User: How can a small helical binder cover a site where greasy side chains lie among charged ones, without stranding polar groups? The target is a B12-binding domain-containing protein from Flavobacteriales.

Target: MLSNLIKNKLNEDIINQLLAATLTYNGIKFNLIIDSALKKLTTQDFYKFVIYPFLVRIFETFHFIKEFPVQFYYMMNLLERKLHHLIHNTASVYDKNKTILLYLPENELYEIGLLFANLLLKERGYRTFYIGANQNVKSIKQFIEDVNPDIILSFDTNSANYKSYLKIFEAFPEEIDKFYLIGRQITIEKYKIPRKQKFYNIDEFNIFFEELELKKAN

Starting minibinder: SLKEEIEEAKAQLAAAIRRIAVEGDDTPESIQKVADLAEWATKNSYKEAGLTPEQGFELVYEYVGF

The two are predicted to dock like this:
């Protein structure tokens, strides 16, 4: 499935240019390539056809060298800063009248996926609260008491997070219908939250919010 | 053997990345060589481990997720 997206000649050229910019520490070119792609693509299509395949290529490339070189950390920080910039510049319309907490649990440091989710949700008109990494039951409890969000969303990239998420889900039985999770099926299918609160890919994420918005319009 | 070919591909991949990073050789050919080596090594590492391509994707792409 992913290999078919990589076979797209235009996407392959963009992915290779991003790889070259990464390997040469060329942050200026990296940002120019991103900006050019965003002029031609929606945020959703940019993720699906550019960033997701690029990240796959980066992980394939560096996985076999046994260590992620400094270029990997530079690129990750560059992309995170770009995403924060894009989120900041997205208009705060808030016309969906729903609030969404975005968090990562203790020891989860991969923010790029959740930042993309933040960007997509803000573009859709949700009020998002991105509280970032290294959150626990206590911090989530305080946010629930202070704000009472409609949706509590996280992104699970690693089976090592199982205990952290289990602890969180078990602490909030009365609010469990608010807890949603993005992640690969193999990683998140084991959690005891309803299947409809799990997003195995960006299409399921988008379909859910489209349907949610249609229900409100009626 | 396939295992020996994979180790050779990994060594070639490391060398190709170093050439780009250290020597600035970022020609389309050099970048494509990195992409080809990574793809070949990934595919054949799954085969050597007895994994289907789908099983291999799940193990390597866990981090990307979304």

Expert: It has to balance nonpolar packing against the cost of taking polar groups out of water. All structures and outcomes here are computed predictions, unverified by measurement.

User: Can the binder mutation p.Tyr61His be regarded as beneficial?

Expert: No, it is predicted to be inconsequential. Tyrosine rests against target Glu60; in a shifted pose, histidine instead meets Arg184 and hydrogen-bonds to Thr187, apparently an even trade.

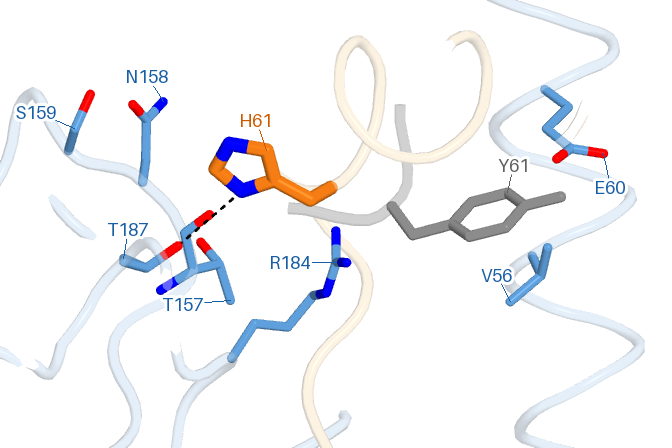
Mutation p.Tyr61His, old side chain gray and new orange, with target Glu60, Arg184 and Thr187 in blue. The close-ups each come from a single predicted structure, whose polar contacts are dashed; the text counts only contacts that most of the models share.

User: How does p.Glu58Asp rate?

Expert: Neutral, the predictions suggest. The shorter acid keeps both the salt bridge to target Arg184 and the contact with Ile186.

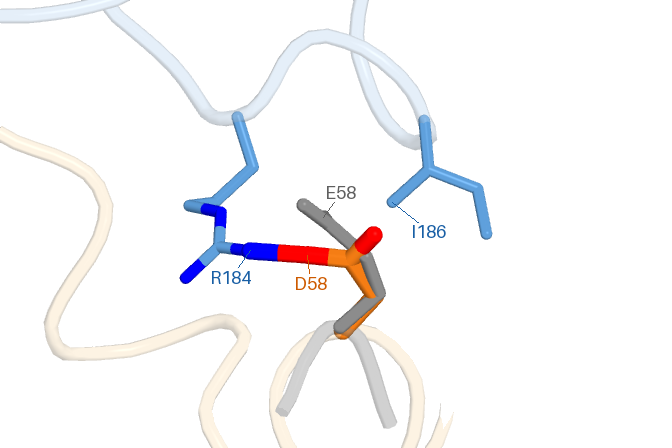
Mutation p.Glu58Asp with target Arg184 and Ile186.

User: Is the p.Tyr61Phe design a tighter or looser binder?

Expert: Neither, as modelled. Lacking its hydroxyl, the ring exchanges target Glu60 for Arg184 as the binder shifts.

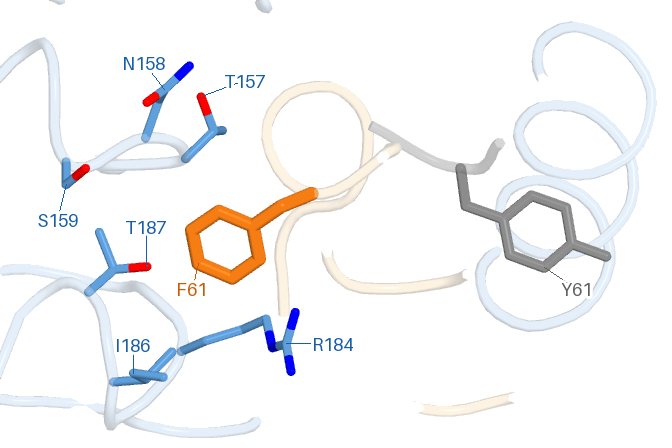
Mutation p.Tyr61Phe, poses overlaid, with target Arg184 and Thr187.

User: Is p.Asp26Val + p.Ala38Val + p.Tyr61Asp beneficial?

Expert: No, predicted binding hardly changes. Binder Asp61 hydrogen-bonds to target Tyr52 and pairs with Arg184, while binder Val38 adds target Glu60. Position 26 stays peripheral, and binder Gln32 loses its bond to target Asn16, so gains and losses may cancel.

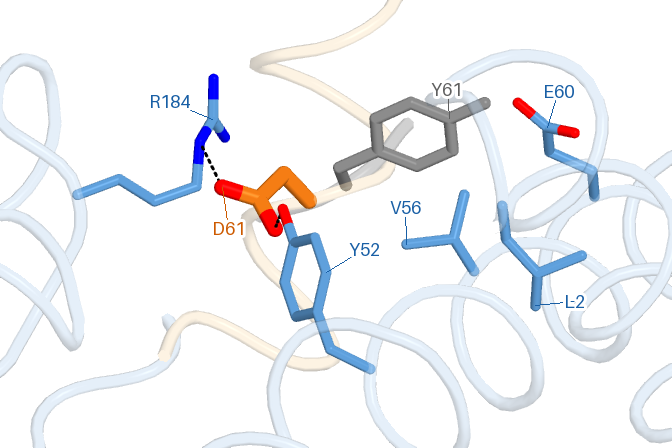
Mutation p.Tyr61Asp with target Tyr52 and Arg184.

User: Rate p.Ser45Ala + p.Glu62Lys + p.Gly65Asn.

Expert: Neutral, by prediction. In a shifted pose, alanine still touches target Phe64, lysine gives up glutamate's contacts with target Asn158 and Ser159, and asparagine reaches target Tyr110 and Thr157.

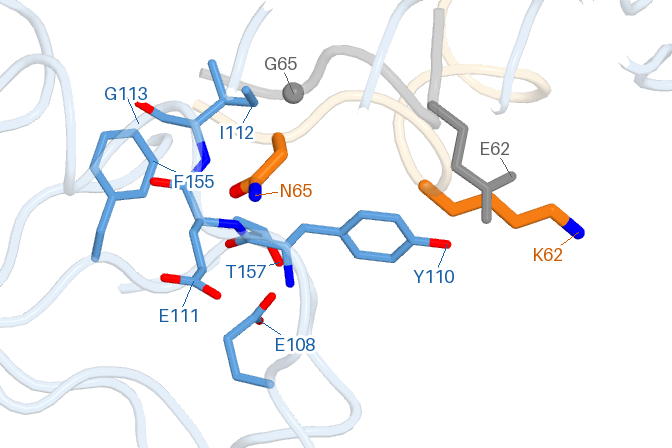
Mutations p.Glu62Lys + p.Gly65Asn, poses overlaid, with target Tyr110 and Thr157.

User: Tighter or looser with p.Ile17Glu + p.Ile31Leu + p.Phe66Met?

Expert: Looser, as computed, with no reliable pose to interpret. Previously, binder Ile17 touched target Leu23 and Thr61, binder Ile31 lay against target Leu19, and binder Phe66 filled a hydrophobic pocket. Charging a greasy contact or losing the ring could hurt, but neither is isolated.

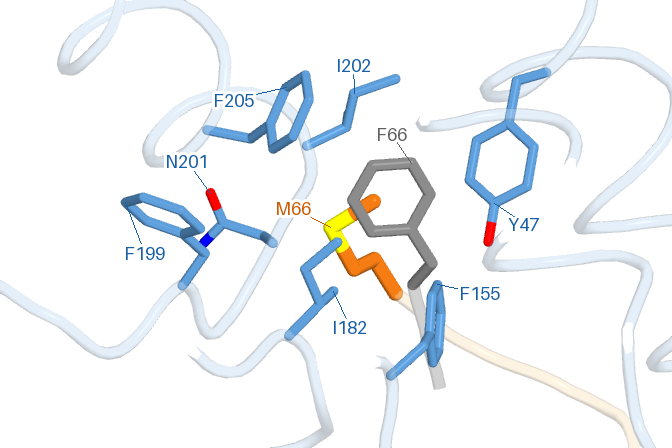
Mutation p.Phe66Met with target Tyr47, Phe155 and Phe205.

User: Does p.Val64Ala benefit engagement?

Expert: No, it is modelled as inconsequential. Valine contacts target Tyr52, Leu55, Val56 and Phe59; alanine retains only Phe59. The binder's first helix shifts onto target Phe68, perhaps compensating.

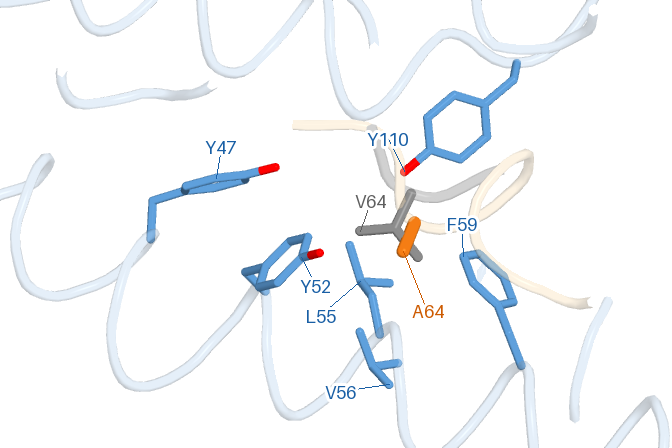
Mutation p.Val64Ala with target Tyr52, Leu55, Val56 and Phe59.

User: How would you rate p.Ala38Phe?

Expert: Most likely neutral, as computed. The ring keeps alanine's contact with target Thr61 and adds Leu19, Leu23 and Arg57, but the binder moves and trades contacts along its first helix. More bulk need not mean a better fit.

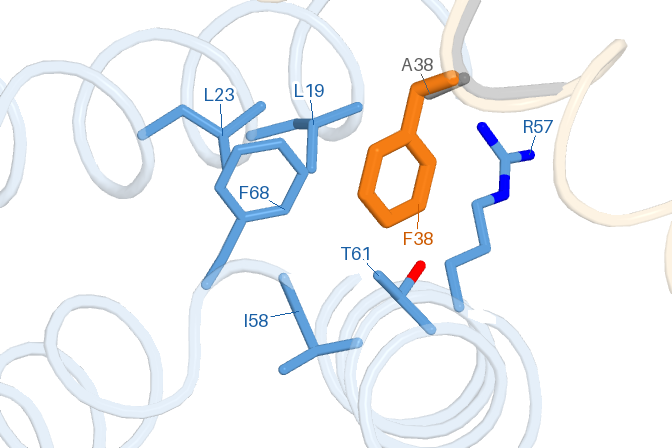
Mutation p.Ala38Phe, poses overlaid, with target Leu19, Leu23 and Arg57.

User: Does p.Val64Phe tighten or loosen binding?

Expert: Neither; predicted affinity roughly matches the start, still the best design so far. The pose shifts and the ring touches only target Phe59, suggesting it does not fit valine's niche.

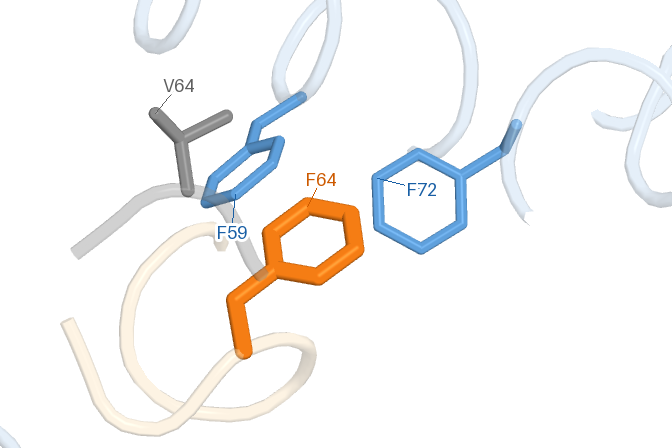
Mutation p.Val64Phe, poses overlaid, with target Phe59 and Phe72.

User: Can p.Glu39Asn be considered beneficial?

Expert: Yes, the predicted gain is large, making this the best design so far. Glutamate has no steady partner, whereas asparagine hydrogen-bonds to target Asn16 and Arg57 in a shifted pose. A short amide, able to donate and accept hydrogen bonds, seems to suit that pair.

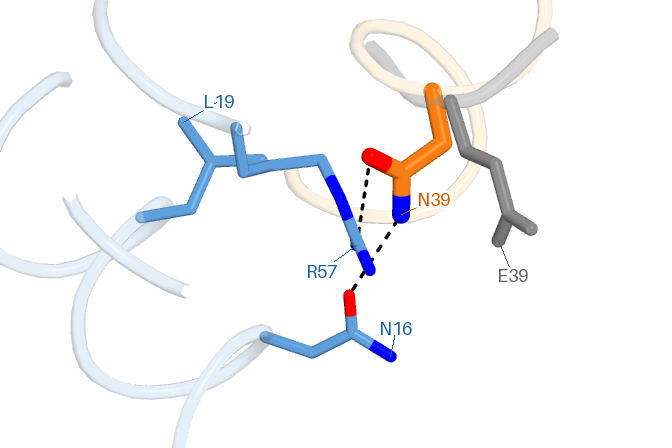
Mutation p.Glu39Asn, poses overlaid, with target Asn16 and Arg57.

User: Rate p.Asn39Trp + p.Tyr63Phe + p.Phe66Leu on that background.

Expert: Very harmful, by prediction, so it is dropped. Tryptophan leans on target Arg57 but loses both hydrogen bonds. Binder residue 63 moves from target Phe59 to His63, and leucine leaves the pocket for target Tyr52. Any of these could contribute.

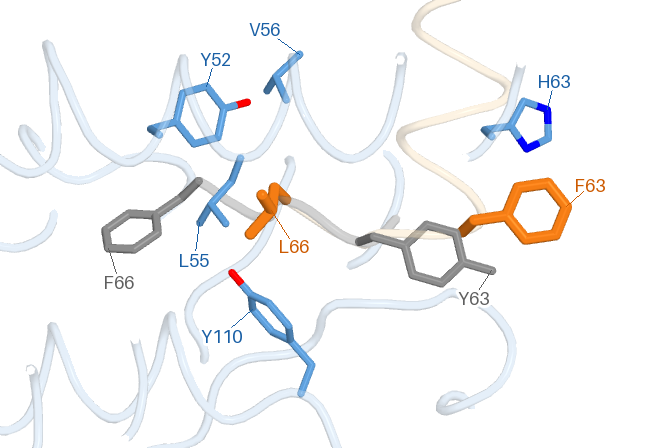
Mutations p.Tyr63Phe + p.Phe66Leu, poses overlaid, with target Tyr52 and His63.

User: Is p.Tyr46Ile tighter or looser than the best design so far?

Expert: Tighter, as modelled, and it is carried forward. Isoleucine keeps tyrosine's contact with target Phe64 but forfeits its hydrogen bond to Glu60. Binder Thr42 gains one to target Thr61, so the smaller side chain may let the helix settle better.

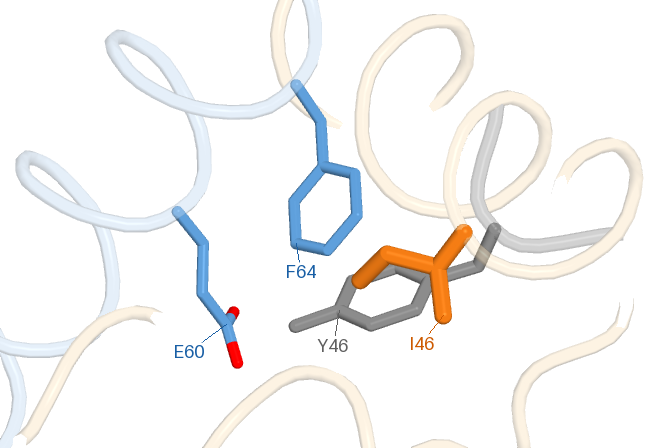
Mutation p.Tyr46Ile with target Glu60 and Phe64.

User: Does p.Ile20Trp + p.Val34Ala + p.Leu51Asp help?

Expert: No, it is predicted to be strongly detrimental. Tryptophan still meets target Thr24, but alanine nearly loses valine's hold on target Ala20 and Leu23, and aspartate replaces leucine against target Phe64. Lost packing and a charge beside that ring are both plausible costs.

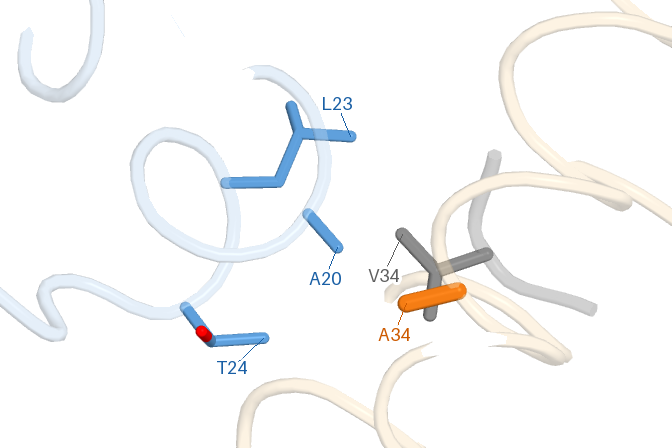
Mutation p.Val34Ala with target Ala20 and Leu23.

User: How does p.Asn39Gln + p.Phe57Tyr + p.Phe66Leu rate?

Expert: Harmful, the predictions suggest. The longer amide loses the bonds to target Asn16 and Arg57. That may outweigh tyrosine's new bond to target Tyr52, even though leucine occupies the pocket here.

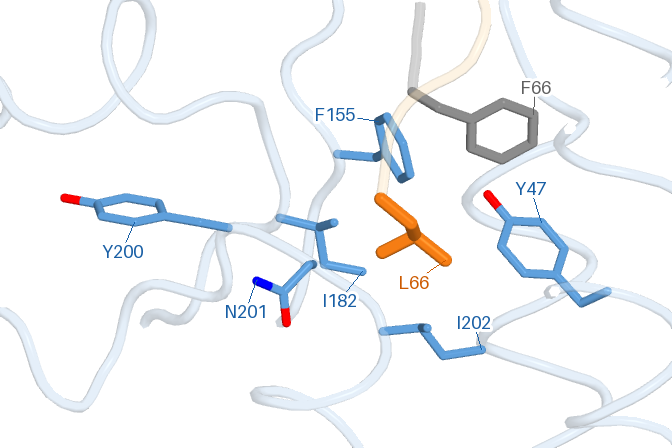
Mutation p.Phe66Leu, poses overlaid, with target Tyr47, Phe155 and Ile202.

User: Tighter or looser with p.Ile17Ser + p.Asn39Gln + p.Thr42Gly?

Expert: Far looser, as computed. Serine only grazes target Leu23, Thr24 and Phe68, where isoleucine sat snugly. Glutamine again lacks asparagine's bonds, and glycine loses threonine's bond to target Thr61. Their effects cannot be separated.

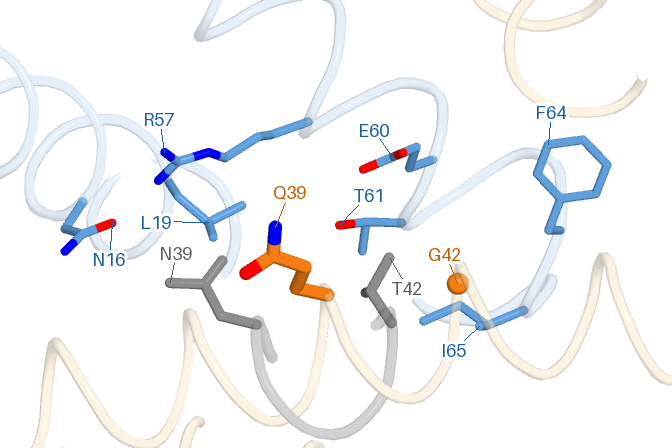
Mutations p.Asn39Gln + p.Thr42Gly with target Asn16, Arg57 and Thr61.

User: Is p.Ile31Asn + p.Tyr61Glu + p.Glu62Ser beneficial?

Expert: Yes, predicted binding improves, and all three mutations are kept. Where tyrosine simply touched target Arg184, glutamate adds a salt bridge to it and a hydrogen bond to Tyr52. Asparagine settles against target Ala20, while serine remains marginal. Binder Asp26 gains a salt bridge to target Lys29, and binder Glu58 loses its own. Binder Asp61 made similar bonds in a neutral design, so the new acid cannot take sole credit.

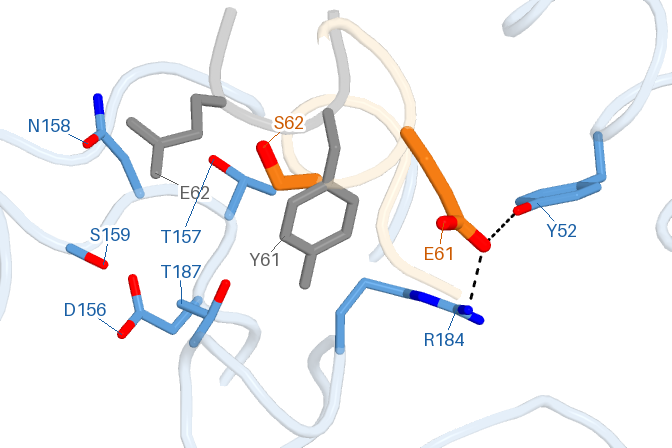
Mutations p.Tyr61Glu + p.Glu62Ser with target Tyr52, Arg184 and Thr187.

User: Rate p.Gly65Asn on that design.

Expert: Neutral, as modelled, so glycine stays. Glycine hardly engages the target, whereas asparagine contacts its Arg184 and bonds to its Tyr200 backbone. The contacts do not explain the lack of gain.

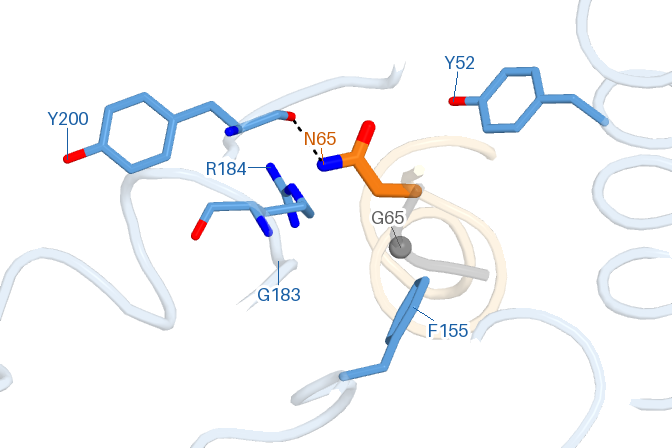
Mutation p.Gly65Asn with target Arg184 and Tyr200.

User: Does p.Ile17Phe + p.Ala35Met + p.Phe57Leu bind more tightly or loosely?

Expert: Much more loosely, by prediction. Binder Phe17 keeps target Phe68 but loses Leu23 and Thr24, and binder Leu57 largely withdraws from target Val56 and Glu60. Methionine's added contact with target Ala20 apparently cannot compensate.

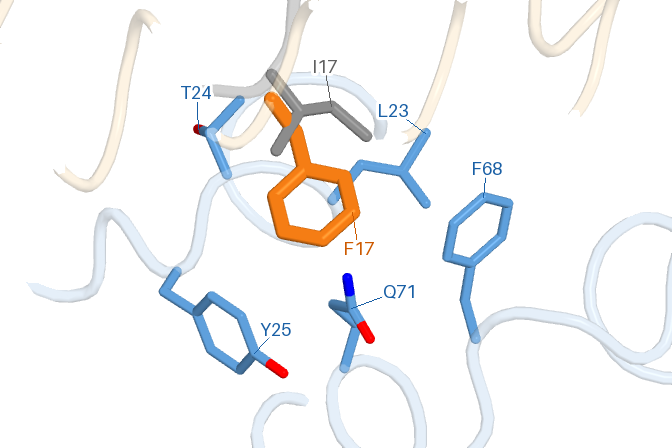
Mutation p.Ile17Phe with target Leu23, Thr24 and Phe68.

User: Which design is best overall?

Expert: The one carrying p.Ile31Asn + p.Glu39Asn + p.Tyr46Ile + p.Tyr61Glu + p.Glu62Ser. It is predicted to bind far better than the start, with a confidently modelled interface.

Its sequence: SLKEEIEEAKAQLAAAIRRIAVEGDDTPESNQKVADLANWATKNSIKEAGLTPEQGFELVESYVGF

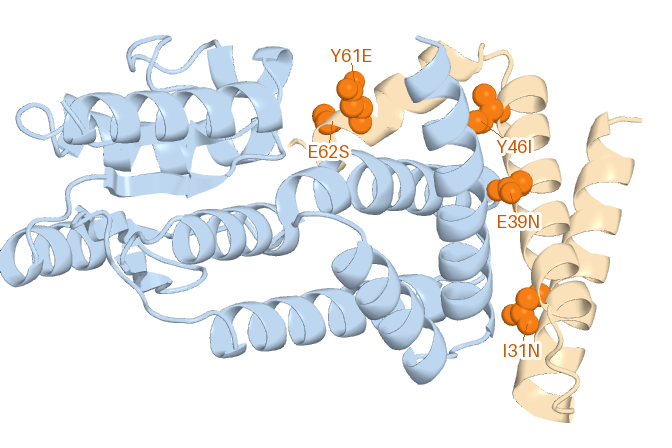
The whole complex, target pale blue and binder pale orange, with side chains that differ from the start as orange spheres.

User: What does this target want from a binder?

Expert: The predictions most clearly favor asparagine at binder position 39, bridging target Asn16 and Arg57, and isoleucine at 46, against target Phe64.

Combined mutations give less direct support for binder Ile17 and Val34 around target Leu23, binder Thr42 beside target Thr61, binder Leu51 on target Phe64, and binder Phe57 on target Val56. The same goes for binder Phe66 in the hydrophobic pocket and an acid at 61 facing target Tyr52 and Arg184. Binder positions 38, 58, 64 and 65 tolerate the substitutions tried.

The predictions disfavor designs that lengthen residue 39, shrink the supporting side chains at 17, 34, 42 or 57, or put charge against the greasy patches. Extra contacts alone do not ensure a predicted gain.